The target is a DNA ligase D 3'-phosphoesterase domain-containing protein from Acidobacteriaceae.

Target sequence (residues unprefixed): MEAEPRRHVFRERAYAMKKHDATRLHYDLRLEWNGVLLSWALPVGPSCYAGVYREAIEMEDHRLAYLLFEGVHETGPIMRWDCGTWEPHPESDDAAGSLSRGILRFTLRGEKLKGSWTLTRTNARTSTSKPIWMLCKDRDAFAESRPGKCILEEQPNSITKKTMVQIVQAWTSPRDKHERQTKLFDM

Starting antibody Fv (heavy chain H:, light chain L:, each numbered sequentially): VH: EVQLVESGGGLVQPGGSLRLSCAASGYTFSSQVMHWVRQAPGKGLEWVGMIFVFNGNTRFNPNFKDRFTISADTSKNTAYLQMNSLRAEDTAVYYCATEDTRTFGFDYWGQGTLVTVSS VL: DIQMTQSPSSLSASVGDRVTITCKSSQSLYFSEHSVNFLAWYQQKPGKAPKLLIYWASKLQSGVPSRFSGSGSGTDFTLTISSLQPEDFATYYCQQVLADPLTFGQGTKVEIK

The predicted pose of the binder on its target:
Amino acid sequence: MEAEPRRHVFRERAYAMKKHDATRLHYDLRLEWNGVLLSWALPVGPSCYAGVYREAIEMEDHRLAYLLFEGVHETGPIMRWDCGTWEPHPESDDAAGSLSRGILRFTLRGEKLKGSWTLTRTNARTSTSKPIWMLCKDRDAFAESRPGKCILEEQPNSITKKTMVQIVQAWTSPRDKHERQTKLFDM
Amino acid sequence: EVQLVESGGGLVQPGGSLRLSCAASGYTFSSQVMHWVRQAPGKGLEWVGMIFVFNGNTRFNPNFKDRFTISADTSKNTAYLQMNSLRAEDTAVYYCATEDTRTFGFDYWGQGTLVTVSS
Amino acid sequence: DIQMTQSPSSLSASVGDRVTITCKSSQSLYFSEHSVNFLAWYQQKPGKAPKLLIYWASKLQSGVPSRFSGSGSGTDFTLTISSLQPEDFATYYCQQVLADPLTFGQGTKVEIK
């Protein structure tokens, strides 16, 4: 069941999509690059239809440890909705340069999201001066073409098969309370 | 229960090499982050680096990047710190620790293993 | 890199005293996406591993006595022990967990008067 990295050279980089039930439900895209997570907030979330553009608000880079976070912050619960690996296309192999140029093309190998995607920066900014990009699914074998399908509704739960309610419940019963944490600290 | 046990410390000559082990139990090793932290005698704590066990990616304090490497063996539930080109200033107790994925606090620590670099 | 500076470097106190330790970061530790400050506090007794006391600047780790509290935001943080007990004589460290490389303060030694 446990899979080890299959390569000596780490060409595969970590990818996560978070679902955050804040004041407004949104999704967060995390792409590992040079030891940080490149990050965008998606107010509506991703679409698997080719040619559909979804807003992606550029956020501060995150520590890699954020890949694993699932729980409750003061702004609301967060789930790990999708995870896997990502790879830039050859023209985007330098992600820092691609971010500067405002276009990043990449492949996702997620549990839910797959295939080729493009992020394109616009000239627009939020009221707090964060750059606004557009996320688009590229046309390939993983693009959805049939009307009425929404992966966000069809597969709403975490990669760990939990609902948002279950994530909140697990937060109020952290593993530390069940594992006699006090005894370990007193050693 | 979560347990971390370091081993492999000892006396080594300057320029030598040493591999430390951190044996982990009581949690799913392959899904977590393992850290190494050191403390020179009478001094404070210094973060050495970390490994994401699930994909093998590492991050280092820049002071150590060229001399130290971190690896893990999921079949043995063990993380390793390989230290090369050791110097007297590397004399320290070396700890392994887990990071709580919810809070980012280092919630479990091993007992530490002493490395002494001396002629 | 984010530098962490603690003060004082040491202090002497009696059982029952209120003790305050400060920690200053070279950059804000406030993370607006989650509305938290990524600062932790640790206690370390001689010959022992550190023990986590406080996370997110102000939240008490499970099993830690309520006489410990943390406060502050941005760059300025405080650990308070409301009534010092004999087992609280130790060295205390702050740590930022906002950005790699992770960094600790230099430590504050709390000694019996």

All structures and binding effects here are computed estimates, untested by experiment.

Q: The starting design has no reliably modeled contacts. What does H:N57R + H:F104Q + L:F38M do?

A: It is predicted to strengthen binding and becomes the best design so far. H:Arg57 forms a salt bridge with Glu32, hydrogen-bonds to the Glu12 backbone and rests against Leu64. H:Gln104 meets Tyr66, while L:Met38 has no steady partner. The charge pair may help settle the complex, but no replacement is tested alone.

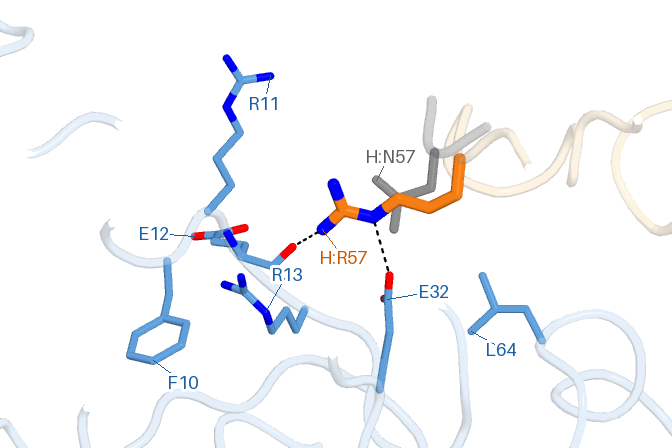
H:N57R is shown with the old side chain gray, the new one orange, and target residues including Glu12, Glu32 and Leu64 blue. These views use one predicted model apiece and draw its polar contacts as dashes; some don't hold up in repeat predictions, and the text doesn't count them.

Q: L:Glu33 pairs with Arg30 and hydrogen-bonds to His62, close to acidic Asp28 and Glu60. L:Leu102 lies against Arg63. How does L:E33Y + L:L102W fare?

A: It is a far poorer predicted binder and is dropped. The antibody can no longer be placed reliably, perhaps because a salt bridge is gone or the rings are too bulky.

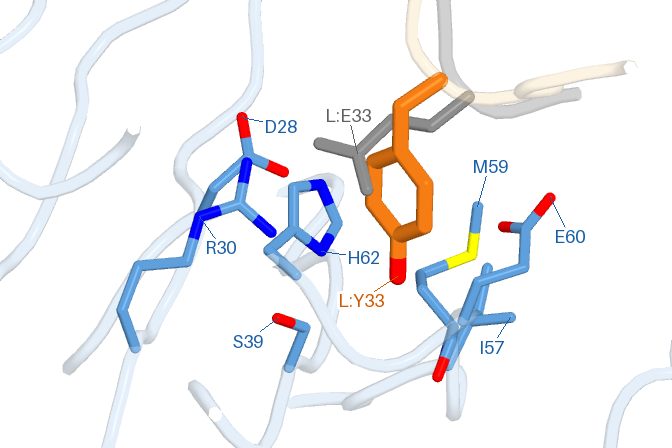
L:E33Y is overlaid on the earlier pose near Asp28, Arg30 and His62.

Q: H:Arg57 pairs with Glu32, while L:His34 hydrogen-bonds to Tyr66 and touches His73. What follows from H:R57S + L:H34F?

A: A predicted gain, and both replacements are kept. H:Ser57 hydrogen-bonds to Glu32, so a charge seems unnecessary there. L:Phe34 sits against Tyr66 and His73, an aromatic patch that plausibly suits a nonpolar ring. The antibody also shifts, bringing H:Tyr27 onto Arg180 and H:Thr28 onto Gln181 and Lys183.

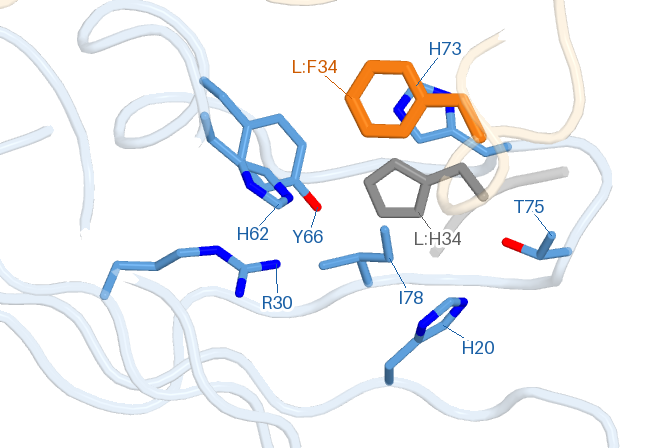
L:H34F appears beside Tyr66, His73 and Ile78.

Q: H:Gly26 grazes Lys177 and Gln181, H:Tyr27 leans on Arg180, and L:Phe34 meets Tyr66 and His73. What about H:G26D + H:Y27W + L:F34N?

A: This step is computed to be unfavorable and is discarded. In the shifted complex, none of the new residues holds a steady contact, and H:Asp107 trades Arg180 for Arg175. Lost aromatic packing is a likely cost.

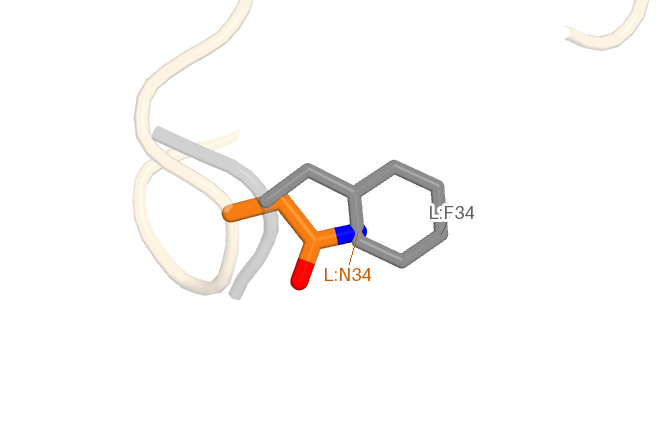
L:F34N is shown with the old binder overlaid on the new pose and no target residue within drawing range.

Q: H:Ser31 hydrogen-bonds to the Leu184 backbone, and H:Val33 touches Ala65. What comes of H:S31T + H:V33I?

A: A large predicted loss, so neither stays. No dependable binding arrangement emerges. Each side chain grows by only one carbon, suggesting that at least one site has little spare room.

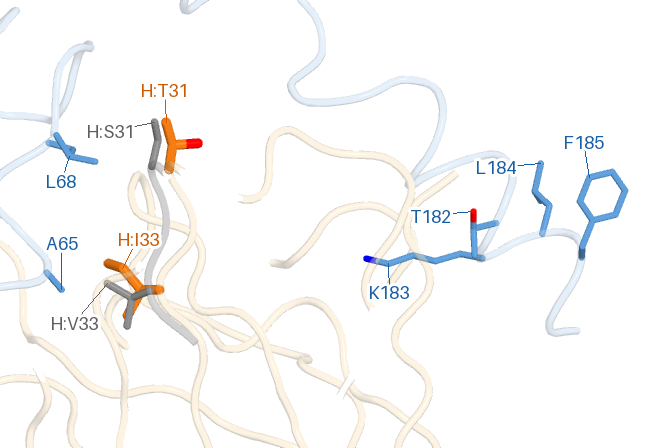
H:S31T + H:V33I is shown with Ala65, Leu68 and Leu184.

Q: H:Ser57 hydrogen-bonds to Glu32, and H:Tyr108 brushes Arg180. How does H:S57T + H:Y108K compare?

A: It is predicted to weaken binding and is set aside. H:Thr57 retains the bond and adds contact with Leu64, but H:Lys108 finds no lasting partner. The antibody moves, and H:Tyr27 and H:Thr28 release Arg180, Gln181 and Lys183, which may outweigh the added packing.

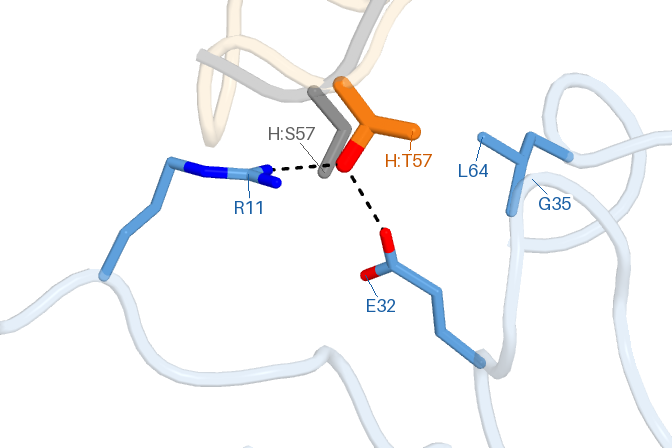
H:S57T is drawn near Glu32 and Leu64.

Q: H:Phe52 nestles against Leu67, Leu68 and Phe185. H:Thr98 just reaches Arg180, as L:Val97 does Arg63. What does H:F52H + H:T98N + L:V97I bring?

A: A poorer predicted binder, which is not kept. H:His52 touches Ala65 and Leu68 but leaves Leu67 and Phe185, H:Asn98 lacks steady contact, and L:Ile97 only skims Arg63 and Tyr66. The H:Tyr27 and H:Thr28 contacts disappear as the pose shifts. This hydrophobic patch probably suits phenylalanine better than the more polar histidine.

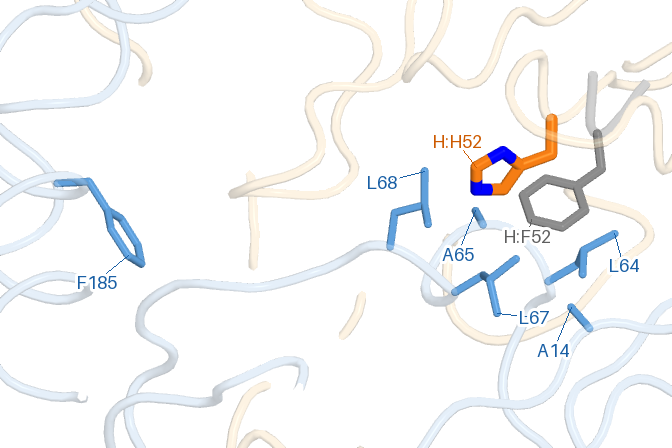
H:F52H appears with Ala65, Leu67, Leu68 and Phe185.

Q: H:Tyr27 rests on Arg180, H:Phe54 rests on Phe185, and L:Ser35 grazes Glu74 and Thr75. What happens with H:Y27R + H:F54L + L:S35D?

A: The step is predicted to diminish binding sharply and is dropped. The complex cannot be modeled with confidence. Repulsion is a possible cause, since arginine is introduced near Arg180 and aspartate near Glu74.

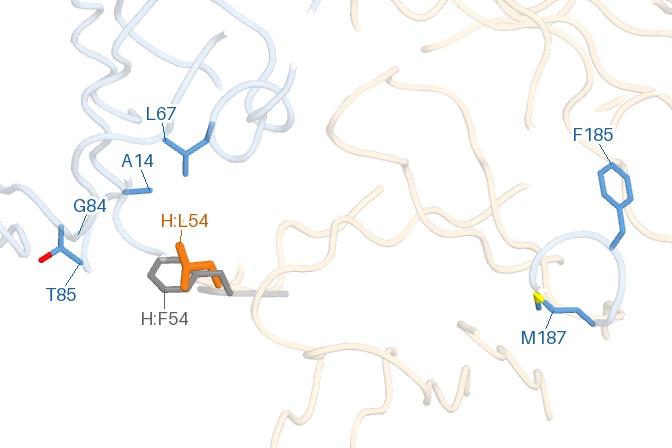
H:F54L is shown near Ala14, Phe185 and Met187.

Q: H:Gly26 lightly touches Lys177 and Gln181, and L:Leu98 brushes Arg63. What is the effect of H:G26Y + L:L98S?

A: A predicted loss, leaving the best design so far unchanged. H:Tyr26 has no stable contact, and L:Ser98 still only brushes Arg63. H:Tyr27 and H:Thr28 again lose their hold in a shifted pose, possibly because their loop benefits from glycine's flexibility.

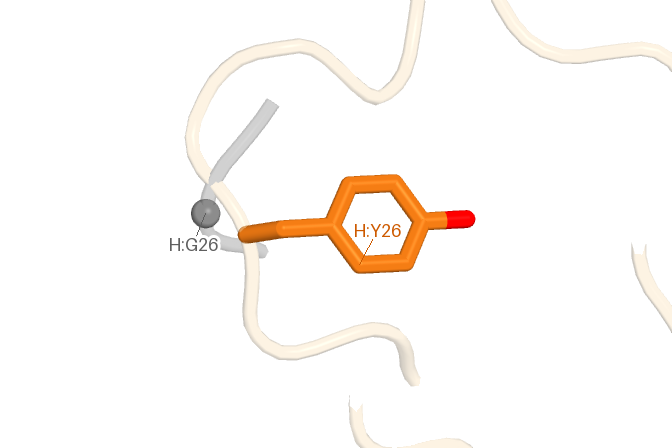
H:G26Y is shown with no target residue near enough to draw.

Q: H:Gln32 hydrogen-bonds to Arg180 and H:Ser57 to Glu32, while L:Phe34 lies against Tyr66 and His73. How does H:Q32N + H:S57N + L:F34Y do?

A: It is computed to be strongly unfavorable and is discarded. H:Asn57 keeps the Glu32 bond, but the shorter H:Asn32 loses Arg180, and L:Tyr34 exchanges Tyr66 for Ile78. H:Thr28 and H:Asn55 also lose bonds to the target backbone, so the cost may be spread across several sites.

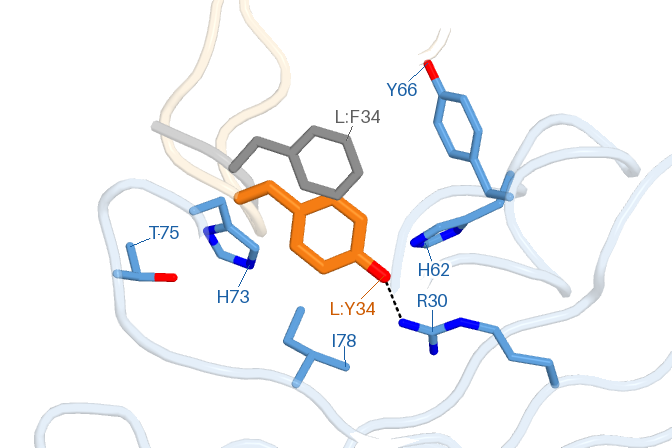
L:F34Y is drawn with Tyr66, His73 and Ile78.

Q: H:Tyr108 skims Arg180, while Arg63 forms a salt bridge with L:Asp100 and rests against L:Leu102. What about H:Y108S + L:D100I + L:L102Y?

A: This is a much poorer predicted binder and goes no further. Its placement on the target is uncertain. Removing an acidic partner of Arg63 while enlarging its neighbor could explain that.

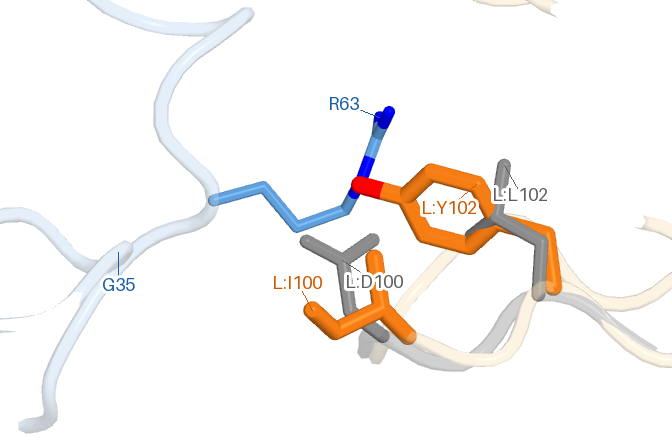
L:D100I + L:L102Y is overlaid on the earlier pose beside Gly35 and Arg63.

Q: With H:Tyr27 on Arg180, and L:Asp100 and L:Leu102 on Arg63, what does H:Y27R + L:D100S + L:L102T do?

A: It is predicted to weaken binding greatly and is also dropped. No reliable complex is modeled. Both larger and smaller substitutes for L:Leu102 accompany large losses, hinting that leucine fits well, although other replacements always come along.

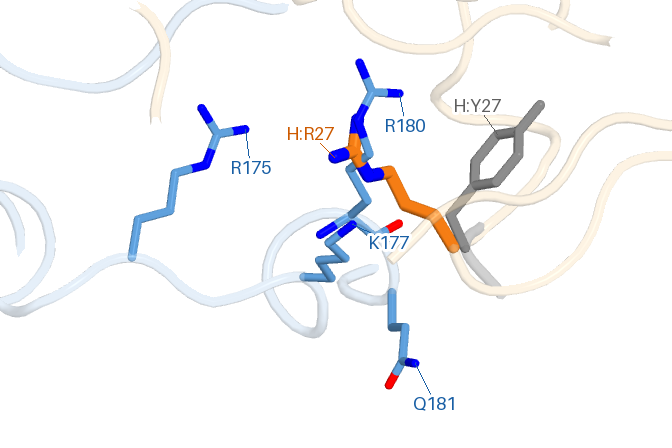
H:Y27R is overlaid on the earlier pose near Arg175, Lys177 and Arg180.

Q: H:Thr101 touches Leu68, and H:Gln104 now only grazes Arg63 and Phe69. How does H:T101P + H:Q104F fare?

A: The pair is predicted to boost binding and is carried forward. H:Pro101 contacts Leu68, Arg180 and Leu184, while the restored H:Phe104 settles against Ala65, Tyr66 and Phe69. Broader nonpolar packing probably outweighs a lost salt bridge between L:Lys59 and Glu74. The glutamine may therefore have contributed little to the first step's gain.

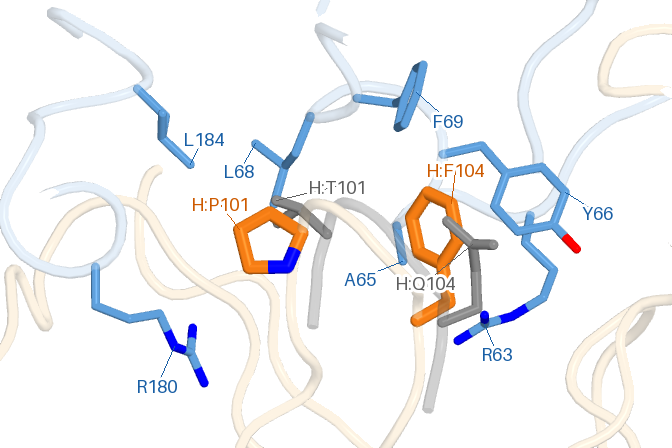
H:T101P + H:Q104F is shown among Tyr66, Leu68, Phe69, Arg180 and Leu184.

Q: H:Phe54 touches Ala14, Phe185 and Met187. L:Glu33 engages Arg30, His62 and Thr75 near Asp28, and the L:Val97 backbone hydrogen-bonds to Arg63 and Tyr66. What results from H:F54P + L:E33D + L:V97S?

A: The step is computed to be favorable, and all three stay. The shorter L:Asp33 keeps Arg30 and His62 without crowding Asp28, which may ease repulsion. L:Ser97 preserves the backbone bonds, and H:Arg59 regains a bond to the Asn34 backbone. H:Pro54 merely brushes Phe185 and Met187, so its own contacts do not explain the gain.

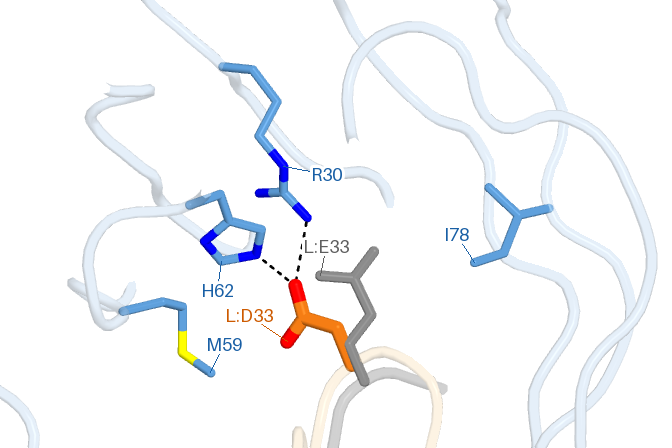
L:E33D appears beside Arg30 and His62.

Q: Which design is best overall?

A: The one from that last step, a far better predicted binder than the start. It carries H:F54P + H:N57S + H:T101P + L:E33D + L:H34F + L:F38M + L:V97S.

Final sequence: VH: EVQLVESGGGLVQPGGSLRLSCAASGYTFSSQVMHWVRQAPGKGLEWVGMIFVPNGSTRFNPNFKDRFTISADTSKNTAYLQMNSLRAEDTAVYYCATEDPRTFGFDYWGQGTLVTVSS VL: DIQMTQSPSSLSASVGDRVTITCKSSQSLYFSDFSVNMLAWYQQKPGKAPKLLIYWASKLQSGVPSRFSGSGSGTDFTLTISSLQPEDFATYYCQQSLADPLTFGQGTKVEIK

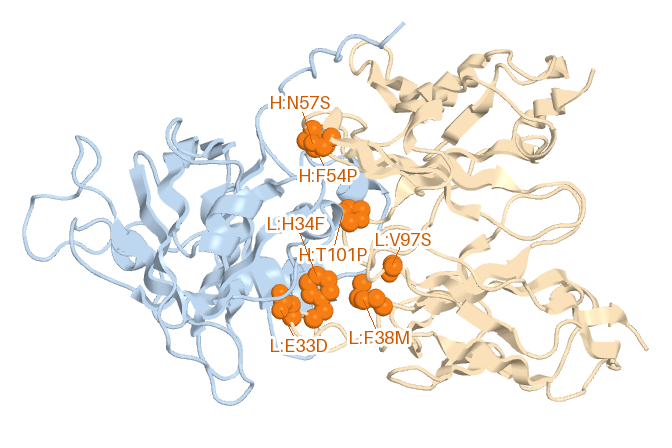
The final complex shows the target in pale blue, the binder in pale orange, and side chains changed from the start as orange spheres.

Q: What does this target want from a binder?

A: The predictions favor nonpolar packing from Leu64 to Phe69, supplied by H:Val33, H:Phe52, H:Pro101, H:Phe104 and L:Phe34. Around this patch, they favor acids facing target arginines: L:Asp33 at Arg30, H:Glu99 and L:Asp100 at Arg63, H:Asp100 at Arg175, and H:Asp107 at Arg180. A small hydrogen-bond donor, H:Ser57, suits Glu32, while H:Tyr27, H:Thr28, H:Ser31 and H:Gln32 hold the stretch from Arg180 to Leu184 through packing and hydrogen bonds.

Because replacements always come in groups, the cautions are tentative. The predictions disfavor enlarging H:Gly26, H:Ser31 or H:Val33, making H:Phe52 or L:Phe34 more polar, removing the charge of L:Asp33 or L:Asp100, and replacing H:Tyr27 or L:Leu102.